Nanobody Recognition of a DUF433 Domain-Containing Protein

The target is a bacterial DUF433 domain-containing protein, and the binder is a nanobody. Residues in both chains are numbered sequentially along the sequences shown.

Target sequence: MKLDRITINPARMNGQPSIRDLRLTVRRVIELLALYPDRDDLRREYPELEDEDIRQALLYAAACLDDRIVESPVTYEVDPSASIAAH

Starting nanobody: QVQLQESGGGLVQAGSSLRLACAATGSISRINSMGWYRQAPGKQRGMVAIIFKPGLTGYADSVKGRFTISRDNAKNTVYLQMNSLKPEDTATYYCHANLSIFGDLDNPEDNYWGQGTQVTVSS

In silico complex, binder last:
Amino acid sequence: MKLDRITINPARMNGQPSIRDLRLTVRRVIELLALYPDRDDLRREYPELEDEDIRQALLYAAACLDDRIVESPVTYEVDPSASIAAH
Amino acid sequence: QVQLQESGGGLVQAGSSLRLACAATGSISRINSMGWYRQAPGKQRGMVAIIFKPGLTGYADSVKGRFTISRDNAKNTVYLQMNSLKPEDTATYYCHANLSIFGDLDNPEDNYWGQGTQVTVSS
């Protein structure tokens, strides 16, 4: 998974995952999507935010969450990468 | 509840290498990032390197190209390979774990610290 729009710089935003060289964290992008359900409103208020930035912010968040939902230990197979992805 | 145990610190000559290790135990499936901070006497603790669950990394400008953070998921251990060490790298190095997927430091119950390991680089 290529997340080249997501940057981590200890000197900025306390090292929080952020969008390119903008002062927008991944957390903030997700909040904005909730606050501006109309995408035209979001684009008006944040014209510097590109569709690919939003896509990658959501992919980053999804990769961090545990997406290996344990339906049941009996019916579930361990993904060999699950400990790294720690979804 | 996450517990962090650092190892690998020591006294070395300038130009030498060291490898720090930080083993995590407890609620390790909840960890979203691990990293290294350092603090020299009279200075504030500063982030050196960090690795996030998807594999993204970040480095302080002062260590880029010399330090490499890596992770061994089978051992739940994060490493800091420190090459070309300089006297200004002298500090106590602290392992840090964050349960927040966004990497923020606001919530004390999401942030865990090791006890620190001393790295001293002599000229």

The structures and binding outcomes described here were all computed from predicted interfaces, and none has been measured.

The first mutant carried L56M in the second complementarity-determining loop (CDR2) of the nanobody. In the starting design, which served as the first current lead, Leu56 lay against the target's Leu3, Ile6, Ile8 and Tyr60. Predicted affinity decreased, so Leu56 was kept; throughout, a mutation was carried forward only when its mutant ranked above the current lead. The placement of Met56 was too uncertain to name its contacts. Methionine is also nonpolar, but its longer, more flexible chain may have suited this largely greasy patch less well.

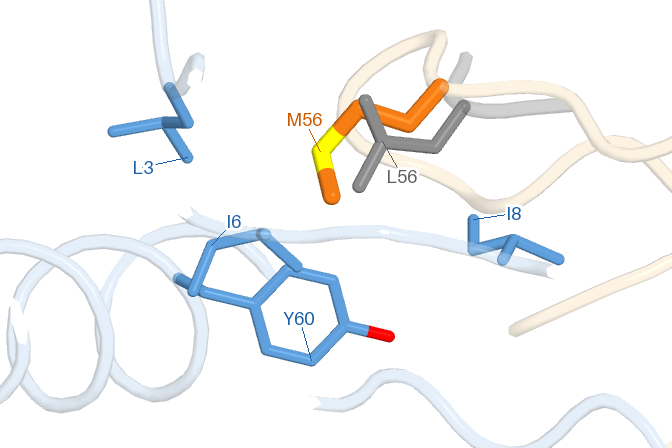
Close-up of L56M, with the old side chain in gray, the new one in orange and the target's Leu3, Ile6, Ile8 and Tyr60 in blue. Each close-up shows one of several predicted models, with close polar atoms joined by dashes; the text goes by what most predictions agree on, which may be fewer bonds.

The second mutant combined F52M in CDR2 with D104E in CDR3. Phe52 had rested on the target's Ile8, Pro17 and Tyr60, while Asp104 had formed a salt bridge with the target's Arg27. Together the mutations were predicted to weaken binding. Neither new side chain was positioned reliably. Glutamate keeps the negative charge of aspartate, so the loss of Phe52's aromatic ring may have mattered, but the pair was not tested separately.

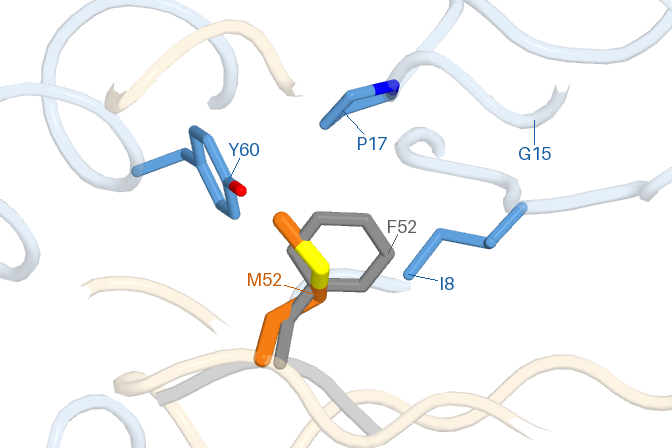
Close-up of F52M, with the target's Ile8, Gly15, Pro17 and Tyr60.

Next came S29I + G58R. Ser29, in CDR1, had no steady contact with the target; Gly58, in CDR2, only grazed the target's Ile8 and Pro10. Predicted affinity decreased sharply. The model gave no dependable position for Ile29 or Arg58. A plausible cause is the long, charged arginine, introduced where glycine had no side chain beside two nonpolar residues, though S29I cannot be excluded.

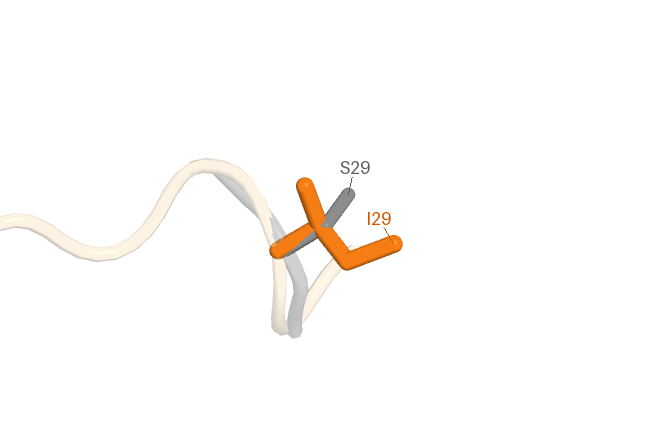
Close-up of S29I, laid onto the earlier design's pose, with no target residue close enough to be drawn.

In the mutant L56V + D104S, the first mutation shortened the CDR2 leucine that lay against the target's Leu3, Ile6, Ile8 and Tyr60. The second replaced the CDR3 aspartate paired with the target's Arg27. This combination was predicted to be severely damaging. The contacts of Val56 and Ser104 could not be assigned with confidence. Serine has no charge with which to answer Arg27, and valine is smaller than leucine; either change could have contributed.

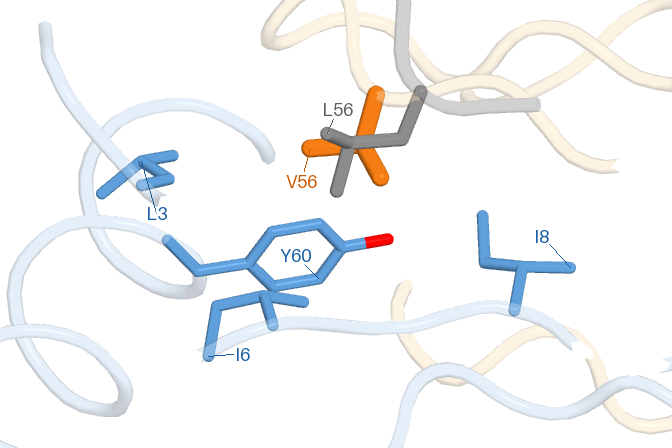
Close-up of L56V, with the target's Leu3, Ile6, Ile8 and Tyr60.

The single mutation P54Y changed a CDR2 proline that sat against the target's Tyr60, Ala63 and Cys64. It was predicted to weaken binding greatly. Where Tyr54 would settle remained unclear. The likeliest explanation is size: tyrosine is much bulkier than proline, and the space beside these residues may not have admitted it.

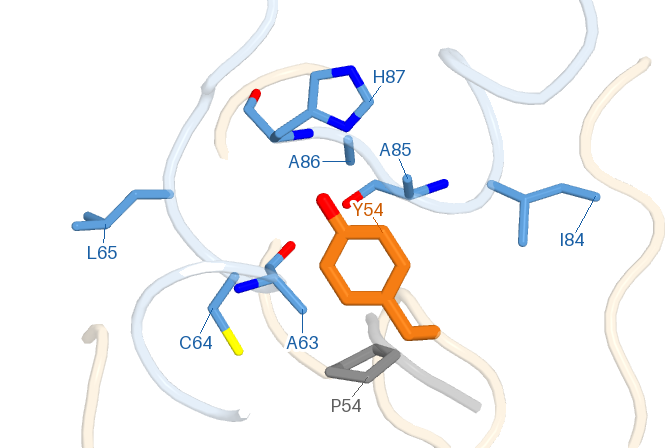
Close-up of P54Y, laid onto the earlier design's pose, with the target's Ala63, Cys64, Leu65, Ile84, Ala85, Ala86 and His87.

T57R was also made alone. Thr57, in CDR2, made only slight contact with the target's Ile8. Predicted affinity fell steeply, and the modelled position of Arg57 was not trustworthy. Arginine is large and positively charged, a poor chemical match for the nonpolar isoleucine nearby, which may account for the loss.

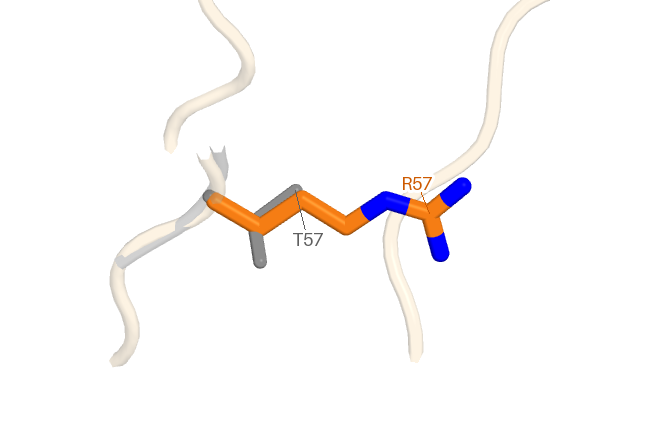
Close-up of T57R, laid onto the earlier design's pose, with no target residue close enough to be drawn.

The mutation G103K gave a side chain to a CDR3 glycine that lightly touched the target's Gln16 and Pro17. It was predicted to be damaging. No secure contacts could be read for Lys103. Neither neighboring target residue carries a charge, so the lysine probably had no obvious partner there to repay it for giving up water.

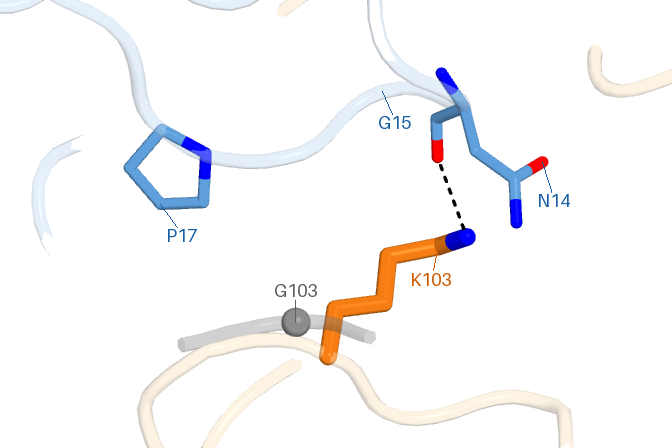
Close-up of G103K, with the target's Asn14, Gly15 and Pro17.

I50G + G103R altered both CDR2 and CDR3. Ile50 had brushed the target's Ile8, and Gly103 had made similarly light contact with the target's Gln16 and Pro17. The mutant was predicted to bind much less well than the current lead. Neither Gly50 nor Arg103 was placed with confidence. Arginine again brought a positive charge to a neighborhood without a charged partner, but the removal of the isoleucine side chain may have been equally important.

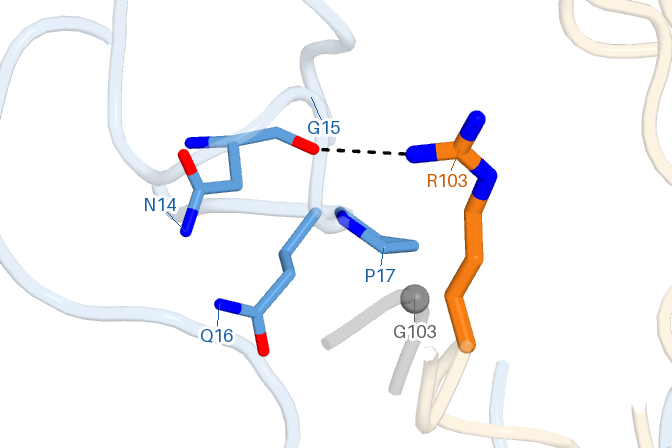
Close-up of G103R, with the target's Asn14, Gly15, Gln16 and Pro17.

The next mutant, T57D + G103E, placed an acidic residue at each of two positions. Thr57 had made minor contact with the target's Ile8, and Gly103 with the target's Gln16 and Pro17. Predicted affinity again decreased by a wide margin. The positions of Asp57 and Glu103 were unresolved. Negative charges may be unwelcome beside these uncharged residues, although the result does not show which mutation did more harm.

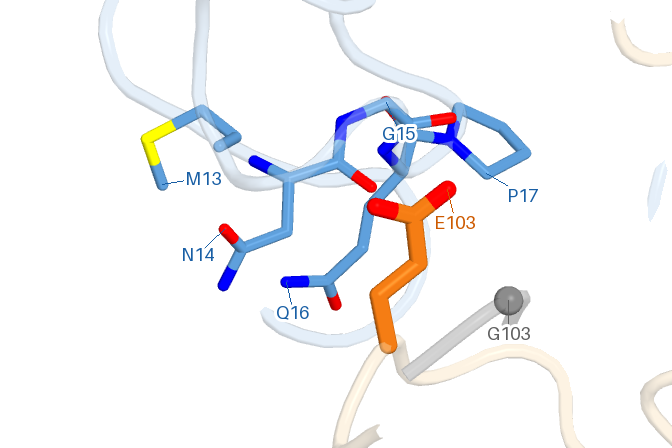
Close-up of G103E, laid onto the earlier design's pose, with the target's Met13, Asn14, Gly15, Gln16 and Pro17.

F102Y added a single hydroxyl group to a CDR3 phenylalanine. Phe102 had lain against the target's Val26, Arg27 and Ile30, all on a helix. The mutation was predicted to be highly damaging. The modelled location of Tyr102 was too doubtful to interpret in detail. Since the aromatic ring was retained, the added polar group is the natural suspect, perhaps because it was poorly accommodated near valine and isoleucine.

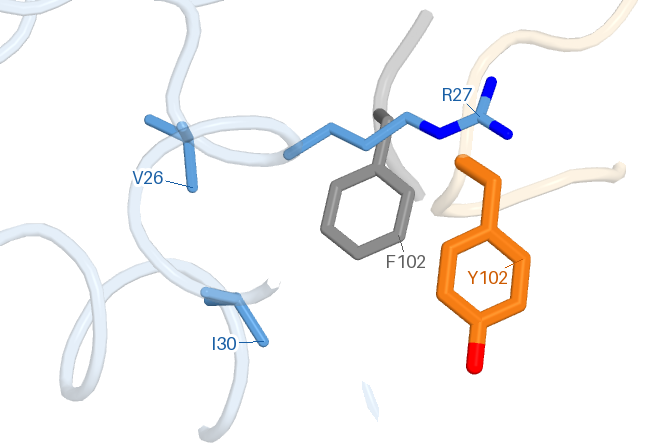
Close-up of F102Y, laid onto the earlier design's pose, with the target's Val26, Arg27 and Ile30.

K53L + D104G removed two charged side chains. In CDR2, the side chain of Lys53 had hydrogen-bonded to the backbone of the target's Cys64 and also lain against that residue. In CDR3, Asp104 had formed the salt bridge with the target's Arg27. The double mutant was predicted to bind far more weakly. Its new contacts could not be established. Leucine cannot make lysine's hydrogen bond and glycine cannot make aspartate's salt bridge, so the loss of polar interactions is a reasonable explanation, with the two contributions unseparated.

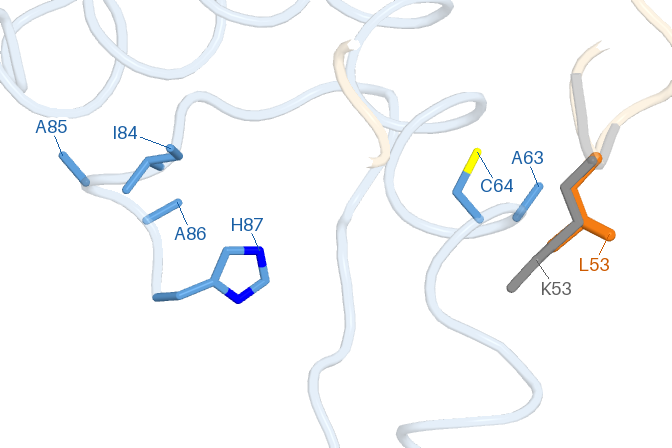
Close-up of K53L, with the target's Ala63, Cys64, Ile84, Ala85, Ala86 and His87.

P54V returned to the CDR2 proline that touched the target's Tyr60, Ala63 and Cys64. This mutation was predicted to be tolerated, with affinity about unchanged, and the current lead kept its proline. Val54 still met Tyr60 and Ala63 but no longer touched Cys64. Valine is compact and nonpolar, like proline, which probably explains why it could stand in here.

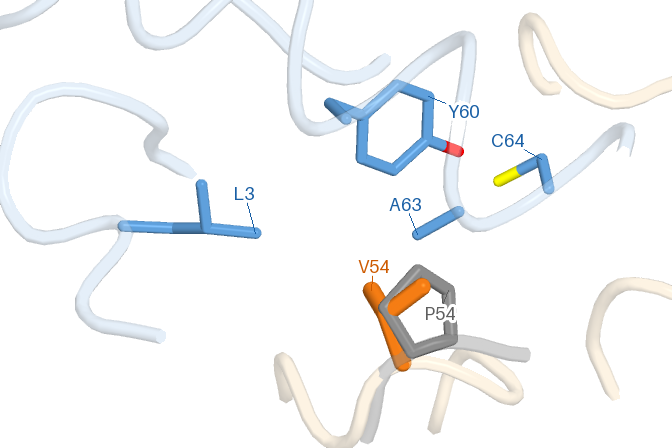
Close-up of P54V, with the target's Leu3, Tyr60, Ala63 and Cys64.

I101M changed a CDR3 residue whose backbone hydrogen-bonded to the target's Tyr60 and whose side chain lay against the target's Ala61, Cys64 and Leu65. It was predicted to be advantageous, and the mutant became the current lead, so Met101 was carried forward. Met101 kept the backbone hydrogen bond and the same three neighbors. The contacts therefore do not explain the gain; methionine's flexible, nonpolar chain may simply have fitted them a little differently.

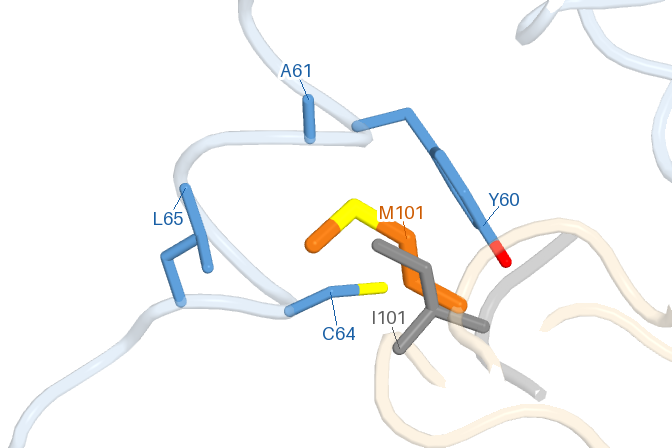
Close-up of I101M, with the target's Tyr60, Ala61, Cys64 and Leu65.

Built on that lead, the mutant I28L + M101Y paired a CDR1 mutation with one in CDR3. Ile28 had no steady contact with the target, whereas Met101 had the contacts just described. Predicted affinity decreased drastically. No reliable arrangement emerged for Leu28 or Tyr101. Exchanging a flexible methionine for a bulky, rigid ring seems the more probable cause, since isoleucine and leucine are close relatives, but the mutations were tested only together.

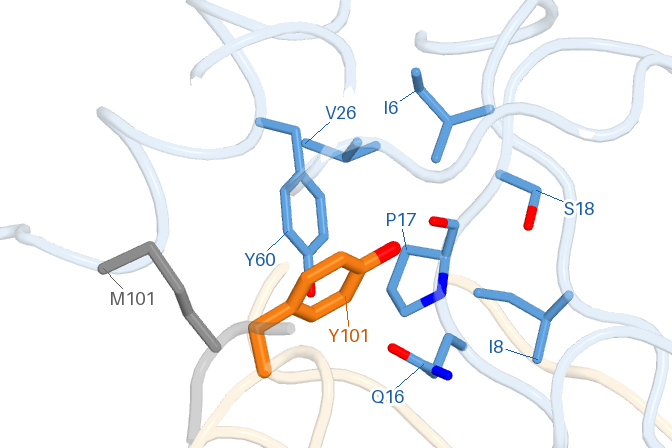
Close-up of M101Y, laid onto the earlier design's pose, with the target's Ile6, Ile8, Gln16, Pro17, Ser18, Val26 and Tyr60.

L56T tested position 56 in CDR2 by itself. Leu56 still lay against the target's Leu3, Ile6, Ile8 and Tyr60 in the current lead. The mutation was predicted to weaken binding severely. Thr56 could not be located with any assurance. Threonine is smaller than leucine and carries a hydroxyl group, so it was probably a poor substitute among mainly nonpolar neighbors.

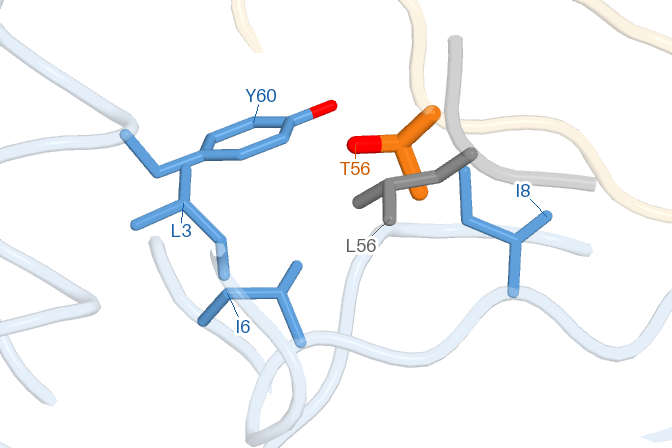
Close-up of L56T, with the target's Leu3, Ile6, Ile8 and Tyr60.

G58W put the largest natural side chain at the CDR2 glycine that just reached the target's Ile8 and Pro10. Predicted affinity dropped by a large amount. The model offered no firm position for Trp58. Tryptophan is uncharged and mostly nonpolar, so bulk is the simplest explanation: there may have been little room for a large side chain at this position.

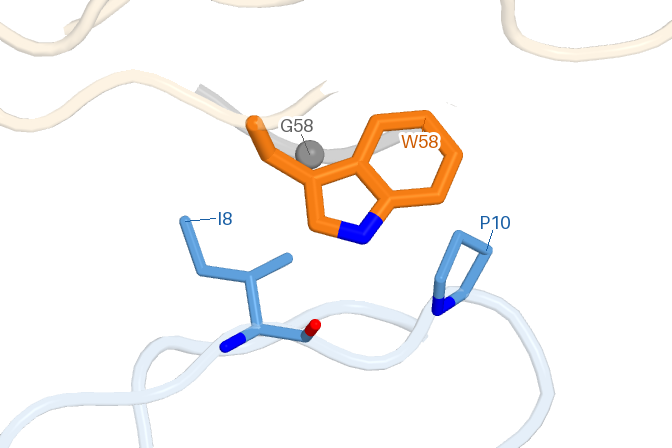
Close-up of G58W, with the target's Ile8 and Pro10.

Y59D + F102I joined a CDR2 mutation to one in CDR3. Tyr59 had made marginal contact with the target's Ile8 and Pro10, and Phe102 had lain against the target's Val26, Arg27 and Ile30. The mutant was predicted to be a far poorer binder than the current lead. Contacts for Asp59 and Ile102 were not resolved. The mutations put a charge near nonpolar residues and removed an aromatic ring; either may have been harmful, and the result does not separate them.

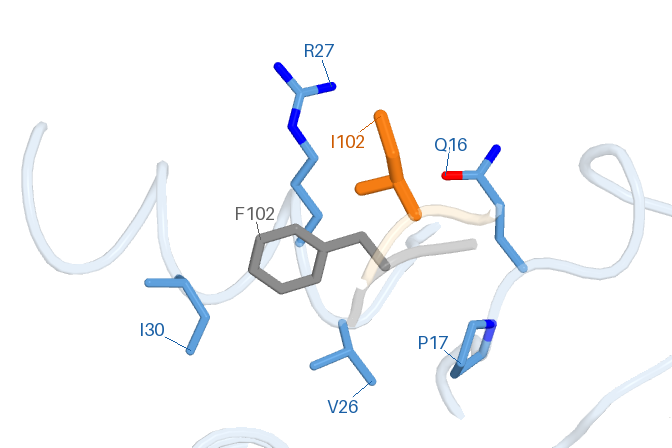
Close-up of F102I, with the target's Gln16, Pro17, Val26, Arg27 and Ile30.

L56V + M101D changed two residues with substantial contacts. Leu56 had met the target's Leu3, Ile6, Ile8 and Tyr60; Met101 had met the target's Ala61, Cys64 and Leu65 and hydrogen-bonded through its backbone to Tyr60. Together these mutations were predicted to be severely damaging. Neither replacement had a well-defined position. The charged aspartate was probably ill suited to the nonpolar side chains of Ala61 and Leu65, though the shorter valine may also have contributed.

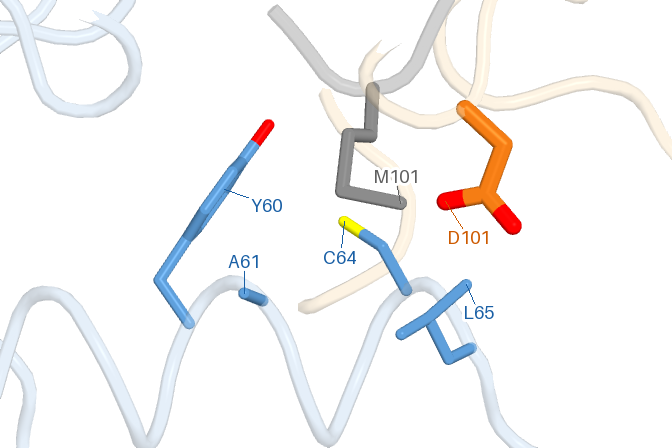
Close-up of M101D, laid onto the earlier design's pose, with the target's Tyr60, Ala61, Cys64 and Leu65.

Y59F + G103L removed a hydroxyl group in CDR2 and added a nonpolar side chain in CDR3. Tyr59 had lightly touched the target's Ile8 and Pro10, and Gly103 the target's Gln16 and Pro17. Predicted affinity increased greatly, and both mutations entered the current lead. Phe59 kept the same light contacts, while Leu103 now lay against the target's Gly15 and Gln16. The binding pose shifted: the binder's Leu105 gained contact with the target's Asn14, but Asp104 lost its salt bridge with Arg27. The added nonpolar contact from Leu103 may have helped outweigh that loss, but the share due to Y59F is unknown.

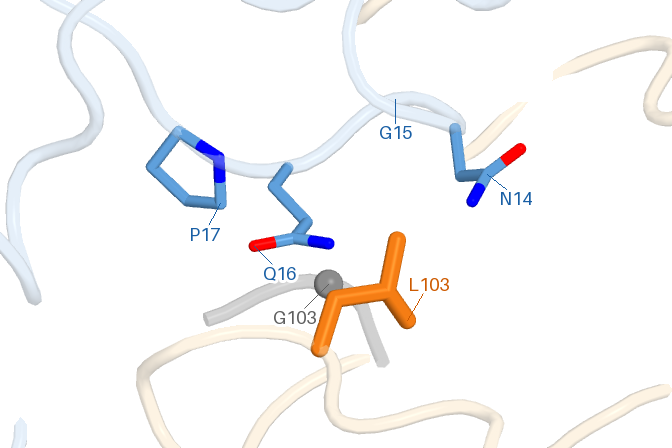
Close-up of G103L, with the target's Asn14, Gly15, Gln16 and Pro17.

That mutant was the best design overall, predicted to bind far better than the starting nanobody. It combines I101M, Y59F and G103L. The confidence in its modelled interface is only moderate.

Final nanobody: QVQLQESGGGLVQAGSSLRLACAATGSISRINSMGWYRQAPGKQRGMVAIIFKPGLTGFADSVKGRFTISRDNAKNTVYLQMNSLKPEDTATYYCHANLSMFLDLDNPEDNYWGQGTQVTVSS

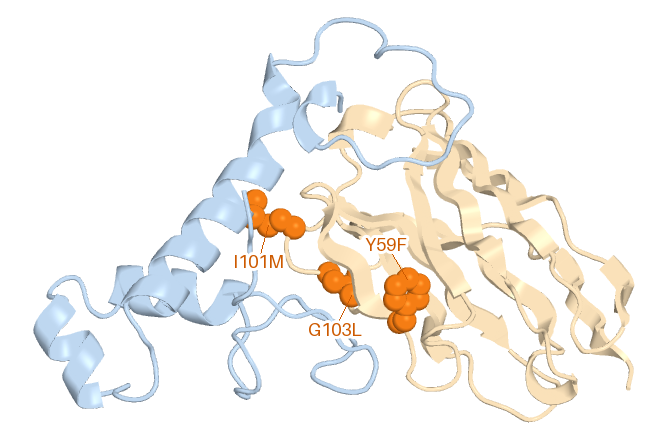
The whole final complex, with the target in pale blue, the binder in pale orange and the side chains that differ from the starting design as orange spheres.

What this target appears to want is a mostly nonpolar surface with a few well-placed polar contacts. In CDR2, the predictions favor leucine at position 56, against the target's Leu3, Ile6 and Tyr60: methionine and threonine each lost affinity alone, and valine appeared only in poor double mutants. Position 54 favors a compact, nonpolar residue, with proline and valine about equal and tyrosine much worse. Phe52 and Lys53 are also best kept, though with less certainty, because each was changed only alongside Asp104. In the final model, Lys53 adds a salt bridge with the target's Asp67 to its hydrogen bond with the backbone of Cys64.

In CDR3, phenylalanine is favored at position 102, against the target's Val26, Arg27 and Ile30; even an added hydroxyl was predicted to be costly. Position 101 favors flexible, nonpolar methionine over isoleucine, while tyrosine and aspartate fared badly in combinations. At position 103, leucine belonged to the strongest mutant, whereas lysine alone was unfavorable and arginine and glutamate appeared in losing pairs. The salt bridge from Asp104 to Arg27 seems useful but not indispensable, since the best design lacks it.

The predictions also advise against bulk at Gly58, where tryptophan failed alone and arginine failed in a pair, and against charge at Thr57, where arginine failed alone and aspartate in a pair. At position 59, phenylalanine was compatible with the best result, but its own effect was never isolated. Met47, against the target's Pro10 and Gly15, and Leu105, near Asn14, were never varied, so keeping them is a cautious choice rather than a tested lesson.